A leucine forms the very tip of the target's chain, closing a short tail that follows a helix. That tail and the nearby loops make up the site explored here, on a (2Fe-2S) ferredoxin domain-containing protein from a Candidatus Woesearchaeota archaeon. The binder is a nanobody. Every structure and every statement about binding here is a computed prediction, not a measurement.

Target sequence: MQQISTKPLKHILVCTNERPHGKECCSNVQGYEIFRELKDWVKANGLASSVWVTRTGCLGFCNNVGATVVIYPGQLWLREVKKDEIEKIKSLVLESVKQTL

Starting nanobody: EVQLVESGGGVVQPGGSLRLSCVASRITYSDNPIAWYRQTPGNQRDWLATIFSKSLILYADSVKGRFTVSRDNAKNTVYLQMNSLRPEDTALYYCRDQLNEYWGQGTLVTVSS

A model of the two together, with the target as the first chain:
Amino acid sequence: MQQISTKPLKHILVCTNERPHGKECCSNVQGYEIFRELKDWVKANGLASSVWVTRTGCLGFCNNVGATVVIYPGQLWLREVKKDEIEKIKSLVLESVKQTL
Amino acid sequence: EVQLVESGGGVVQPGGSLRLSCVASRITYSDNPIAWYRQTPGNQRDWLATIFSKSLILYADSVKGRFTVSRDNAKNTVYLQMNSLRPEDTALYYCRDQLNEYWGQGTLVTVSS
């Protein structure tokens, strides 16, 4: 086992969990679309080496209102995130990056 | 690792302007963000600005509106344009790869009448 020395400034975790029809999951509330838009945003803005965006399974807060998003370090847990709130997430990420600098 | 070299420091009067240069001595850092810091004696280095891309540059509140970062890809150079300089801007100025722990020698800026 070897420790990786490369680390991002921020790591965004987006729940894209899928479950059988009729169960609450983040895939039913546009979790993958939120993940993809955030991923494309970091690539387009030269952030990809500094801000990692990862899709995950269930983060423990799946519901039929919105997706779960977590930002590390700093442990910012967001539930019920809707697609029209992505610009707010981008602003929160940039403020968090700035505070880390 | 790519070596970054700061230059352009000097003595300037209050209210004056100065442009610092950060030149890559080997391969471009186009994938990693480039940052500017400054340090006064006995203090920690203060972050000033980071250029992530042409469309995304972050500034510390203390220099926002007075300092501008730009990049010239043809010269492998990142610039720090400093306007409306004040005596408190007197410091040793550094550029670095934001994701690297390496620090160069810096370039001295003195703002004095």

Numbering runs sequentially along each chain rather than following an antibody scheme. Mutations are always in the binder, and target residues are marked as such. The starting design is the first current lead.

## Variant 1: S55P and Y59I

Here is how the S55P and Y59I variant fares: it is predicted to bind the target worse. In CDR2, S55 hydrogen-bonds to target N45, and the backbone of Y59 to target K98. Neither replacement keeps a steady contact, the binder shifts, and framework D61 loses its salt bridge to target K98. Proline has no hydroxyl and constrains the backbone, which may contribute.

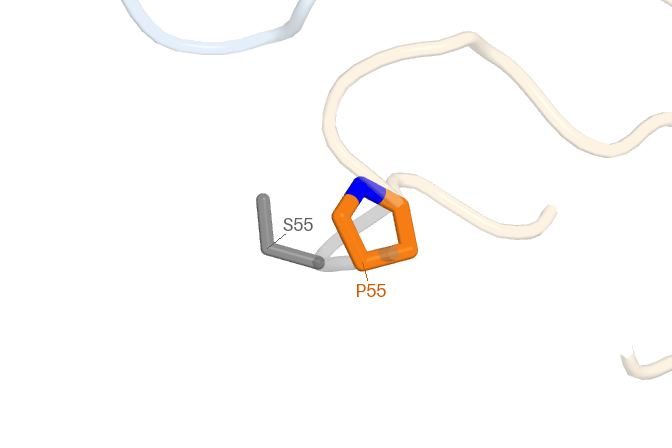
S55P, with the old binder laid onto the new pose, the old side chain gray, the new one orange, and no target residue (otherwise blue) close enough to draw. The close-ups each come from a single predicted structure, whose polar contacts are dashed; only those that persist from model to model count as bonds in the text.

## Variant 2: S53Q and L56H

The sequence containing S53Q and L56H is predicted to bind far more loosely. In the current lead, S53 hydrogen-bonds to the backbone of target N45, while L56 rests against target N45, L47 and L94. The variant cannot be placed reliably, so its contacts are unknown. A longer glutamine and a polar histidine may both fit poorly beside this partly greasy patch.

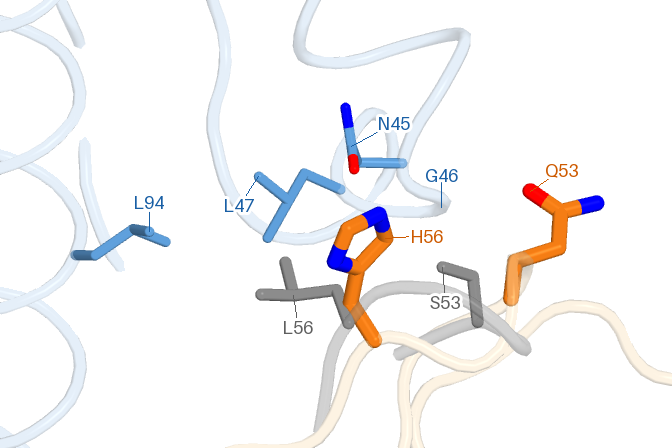
S53Q and L56H laid onto the earlier pose, with target N45, G46, L47 and L94.

## Variant 3: N32Y and Y59L

Relative to the current lead, N32Y and Y59L make a poorer predicted binder. N32 in CDR1 only grazes target S49, and tyrosine finds no steady partner. L59 gives up the backbone hydrogen bond to target K98 and merely brushes it. Leucine has the same backbone atoms, so the loss presumably reflects a change in positioning.

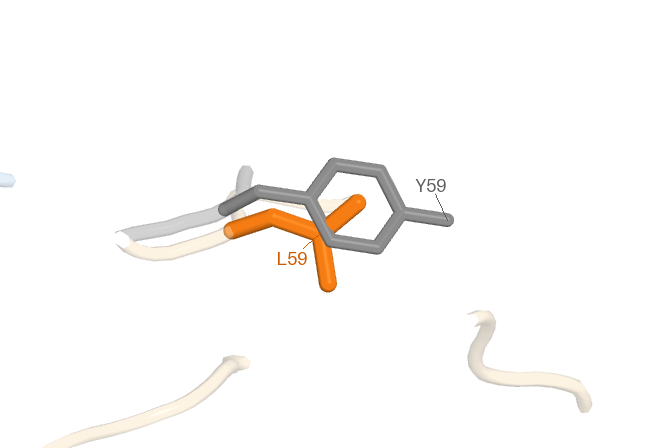
Y59L, with no target residue near enough to draw.

## Variant 4: L56H and L58I

The L56H and L58I variant is predicted to bind far worse, and no dependable pose emerges. L58 in CDR2 lies only lightly against target L94, V97 and L101, whereas L56 makes firm contact with the site. Both variants carrying H56 fare very badly, suggesting that a polar ring is unwelcome beside target L47 and L94, though neither tests it alone.

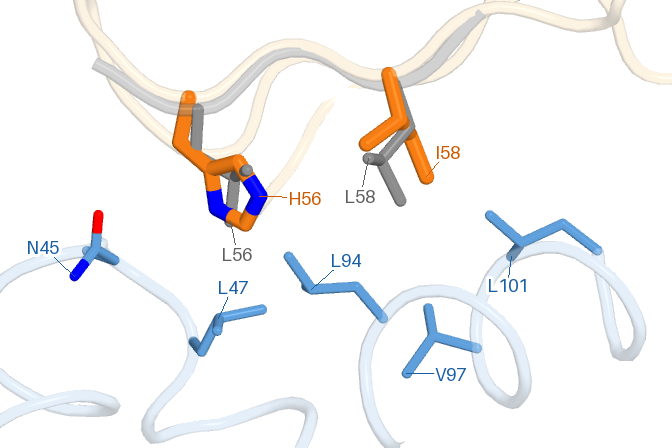
L56H and L58I laid onto the earlier pose, with target N45, L47, L94, V97 and L101.

## Variant 5: N32H and L56V

The sequence containing N32H and L56V is predicted to bind more tightly, and becomes the current lead with both mutations carried forward. H32 grazes target S49 just as asparagine does. V56 keeps leucine's partners, target N45, L47 and L94, with a shorter side chain that may let the binder settle differently.

Elsewhere, D31 gains a hydrogen bond to target S49, and framework Y37 and Q44 meet target L101 and T100, respectively. The Y59 hydrogen bond and D61 salt bridge to target K98 disappear, so neither seems essential.

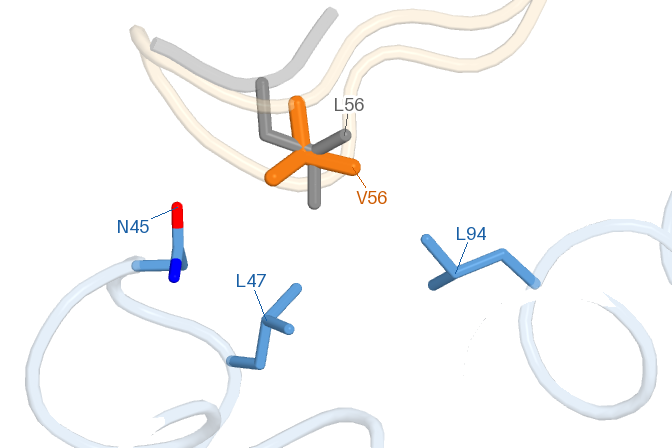
L56V beside target N45, L47 and L94.

## Variant 6: V56L and I57T

Against the current lead, V56L and I57T make a much poorer predicted binder. The restored leucine touches target L47 but lets go of target N45 and L94, and binder F52 also loses target L94. A longer side chain evidently need not give more contact. Position 57 in CDR2 has no steady target partner before or after, so any effect there is probably indirect.

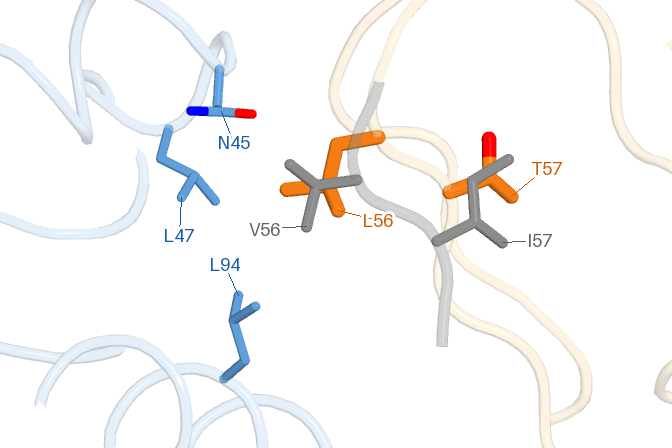
V56L and I57T with target N45, L47 and L94.

## Variant 7: H32N and I34M

For the H32N and I34M variant, predicted binding is about the same, and the current lead stays. Position 32 still skims target S49, and position 34, also in CDR1, has no steady contact either way. D31 now bonds to target S49 through backbone. Undoing H32 at no clear cost hints that V56 drives the earlier gain, although M34 could be compensating.

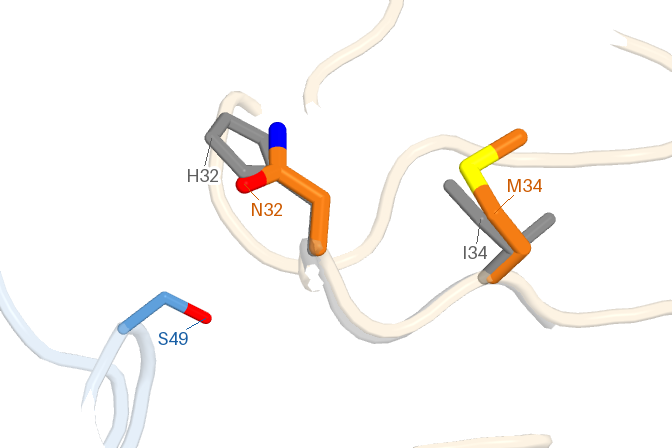
H32N and I34M with target S49.

## Variant 8: R96K and L99F

The sequence containing R96K and L99F is predicted to bind more loosely. In CDR3, L99 nestles against target P8, L9 and S49, but phenylalanine only brushes target S49 and S50. K96 loses arginine's faint touch on target L101. The binder shifts, and Y37 and Q44 release the target's tail. The aromatic ring may be too bulky for the spot leucine fills.

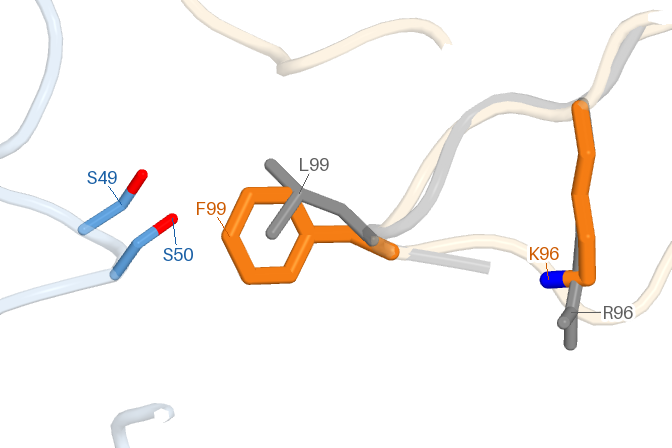
L99F and R96K near target S49 and S50, with the old binder laid onto the new pose.

## Variant 9: F52Y and Y59G

Relative to the current lead, F52Y and Y59G make a far poorer predicted binder. F52 in CDR2 spans target L9, L47, S50, L94 and V97, a largely hydrophobic surface. Tyrosine adds a hydrogen bond to the backbone of target L94 but loses target L9 and S50, perhaps because its hydroxyl displaces the ring. G59 drops only a faint contact with target K98, yet glycine could also loosen the binder's backbone.

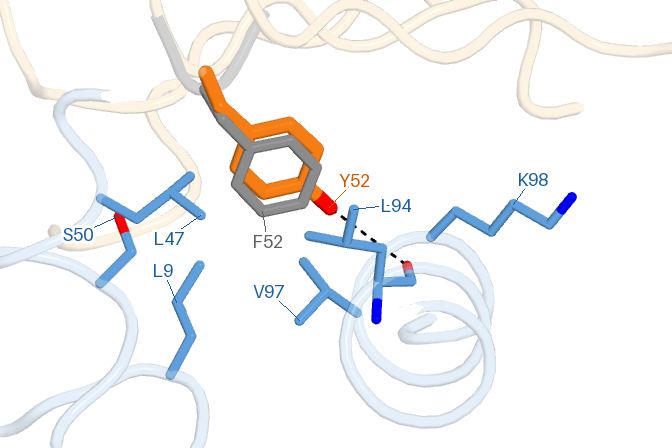
F52Y among target L9, L47, S50, L94, V97 and K98.

## Variant 10: D31N and F52I

The D31N and F52I variant is predicted to bind far worse. Isoleucine retains only target L47 and V97, probably lacking the ring's breadth. N31 in CDR1 loses aspartate's hydrogen bond to target S49 and just skims that loop. Farther off, framework R45 loses its backbone-to-backbone hydrogen bond with target L101.

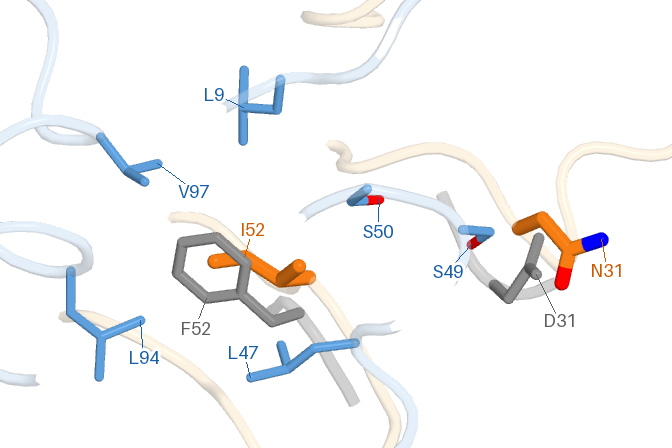
F52I and D31N with target L9, L47, S49, S50, L94 and V97.

## Variant 11: V56L and N100Y

The sequence containing V56L and N100Y is predicted to bind more loosely. Leucine again keeps only target L47, strengthening the case for valine, while position 100 in CDR3 has no steady partner with either side chain. The binder shifts, Y37, Q44 and R45 lose contacts with the target's tail, and binder K64 comes near target K98, where like charges may repel.

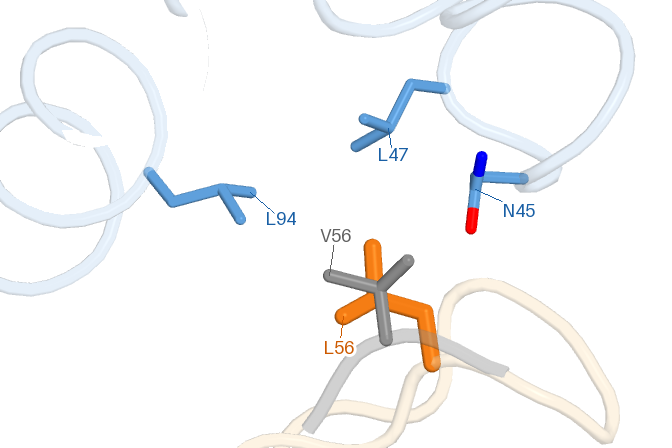
V56L next to target N45, L47 and L94.

## Variant 12: H32N and I57T

Compared with the current lead, H32N and I57T make a much weaker predicted binder. Position 32 still grazes target S49 and position 57 still lacks a steady partner, so their own contacts do not explain this. Elsewhere, Q44 loses target T100 and R45 loses its bond to target L101. H32N is tolerated alongside I34M, while both I57T variants fall sharply, so I57 may support CDR2 from within the binder.

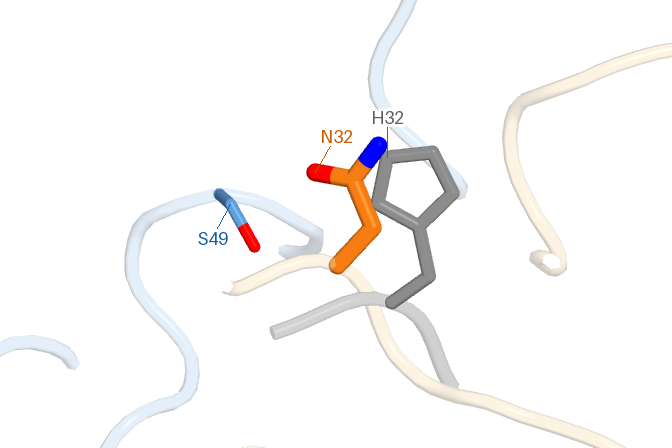
H32N beside target S49.

## Variant 13: V56F and L58M

Here is how the V56F and L58M variant fares: it is predicted to bind worse. F56 keeps valine's partners, target N45, L47 and L94, and M58 retains leucine's contact with target L94 while also reaching target K98. However, F52 loses target L94. The new side chains may crowd it away from the helix they all share.

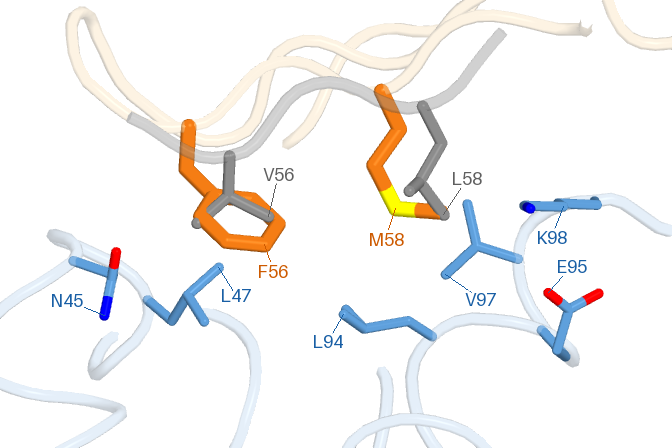
V56F and L58M with target N45, L47, L94, E95, V97 and K98.

## Variant 14: F52Y and S53F

The sequence containing F52Y and S53F is predicted to bind far more loosely, and its placement is too uncertain to read contacts from. In the current lead, S53 lies against target G46 and hydrogen-bonds to the backbone of target N45. Phenylalanine has no hydroxyl and needs much more room, while Y52 again brings a polar group to a hydrophobic surface. Either could be responsible.

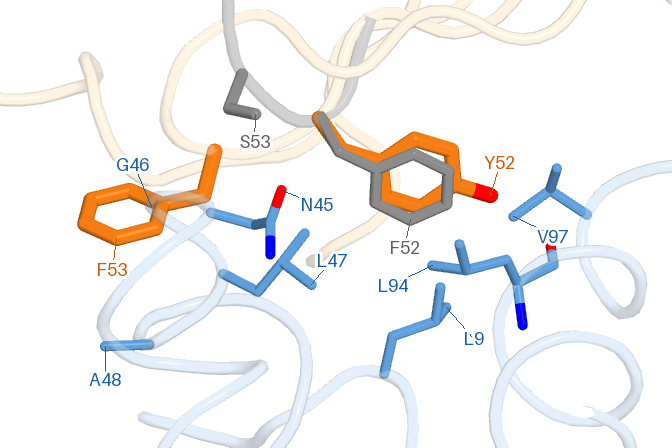
F52Y and S53F laid onto the earlier pose, with target L9, N45, G46, L47, A48, L94 and V97.

## Variant 15: D31T and F52V

Relative to the current lead, D31T and F52V make a far poorer predicted binder. Of phenylalanine's partners, valine keeps only target L47. T31 still bonds to target S49, now through backbone, while Q44 and R45 lose their hold on the tail. As with isoleucine, being hydrophobic seems insufficient at position 52 without the ring's reach.

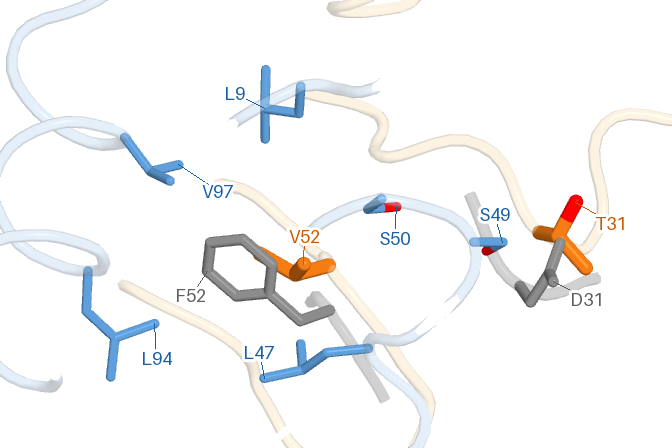
F52V and D31T with target L9, L47, S49, S50, L94 and V97.

## Variant 16: L58T and L99P

The L58T and L99P variant is predicted to bind far worse, with no trustworthy pose. In the current lead, L58 leans on target L94, and L99 on target P8, L9 and S49. Threonine is smaller and more polar, and proline may bend CDR3, so both hydrophobic contacts could suffer.

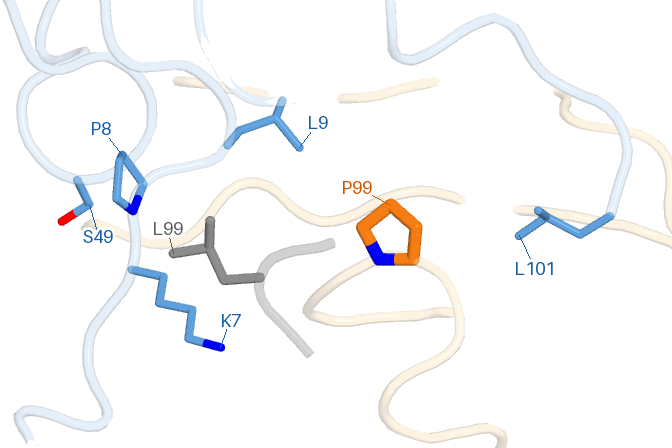
L99P laid onto the earlier pose, with target K7, P8, L9, S49 and L101.

## Variant 17: Y29S and L99V

The sequence containing Y29S and L99V is predicted to bind more tightly, and becomes the current lead with both mutations. In CDR1, Y29 has no steady contact, whereas serine lightly touches target S49. V99 keeps target L9 and trades target P8 and S49 for target K7. Meanwhile, D31 meets target G46, S55 bonds to the backbone of target N45, and R96 settles against target L101. Smaller side chains may allow a closer approach, but the credit cannot be divided.

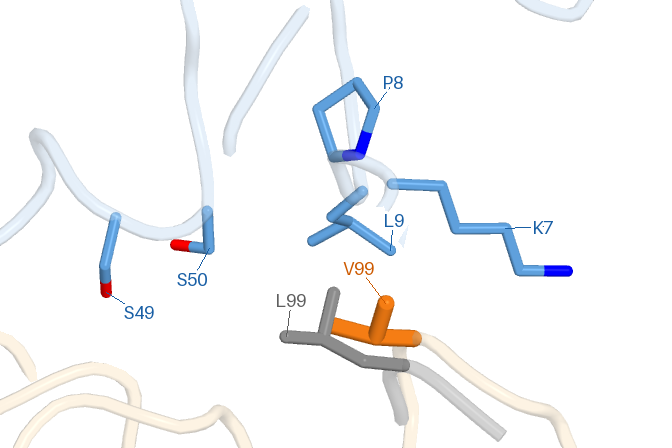
L99V with target K7, P8, L9, S49 and S50.

## What this target wants from a binder

The best design overall carries Y29S, N32H, L56V and L99V. It is predicted to bind far better than the start, and its interface is modelled with confidence.

Final sequence: EVQLVESGGGVVQPGGSLRLSCVASRITSSDHPIAWYRQTPGNQRDWLATIFSKSVILYADSVKGRFTVSRDNAKNTVYLQMNSLRPEDTALYYCRDQVNEYWGQGTLVTVSS

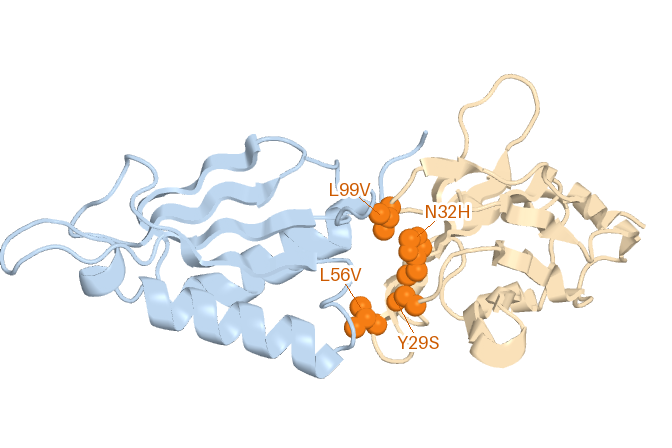
The whole final complex, with the target pale blue, the binder pale orange and the side chains that differ from the start as orange spheres.

The predictions favor a broad, nonpolar ring at binder position 52, where phenylalanine covers target L9, L47, L94 and V97. Around it they favor modest aliphatic side chains: V56 against target N45, L47 and L94, L58 against target L94, and V99 against target K7 and L9.

At the polar edge, they favor small hydrogen-bonding residues, with S53 and S55 reaching the backbone of target N45 and D31 lying by target G46 and S49. The target's tail is held largely by the framework. Binder Y37, Q44, W103 and CDR3's R96 surround target L101, R45 pairs with its backbone, and W47 bonds to the backbone of target V97.

The predictions disfavor replacing F52, even with tyrosine, as well as bulky residues at 53, anything tried at 56 that is larger than valine, and phenylalanine or proline at 99. They also favor keeping I57 and Y59 despite little direct contact. Because every mutation is tested with a partner, these preferences remain inferences, firmest where they recur across variants.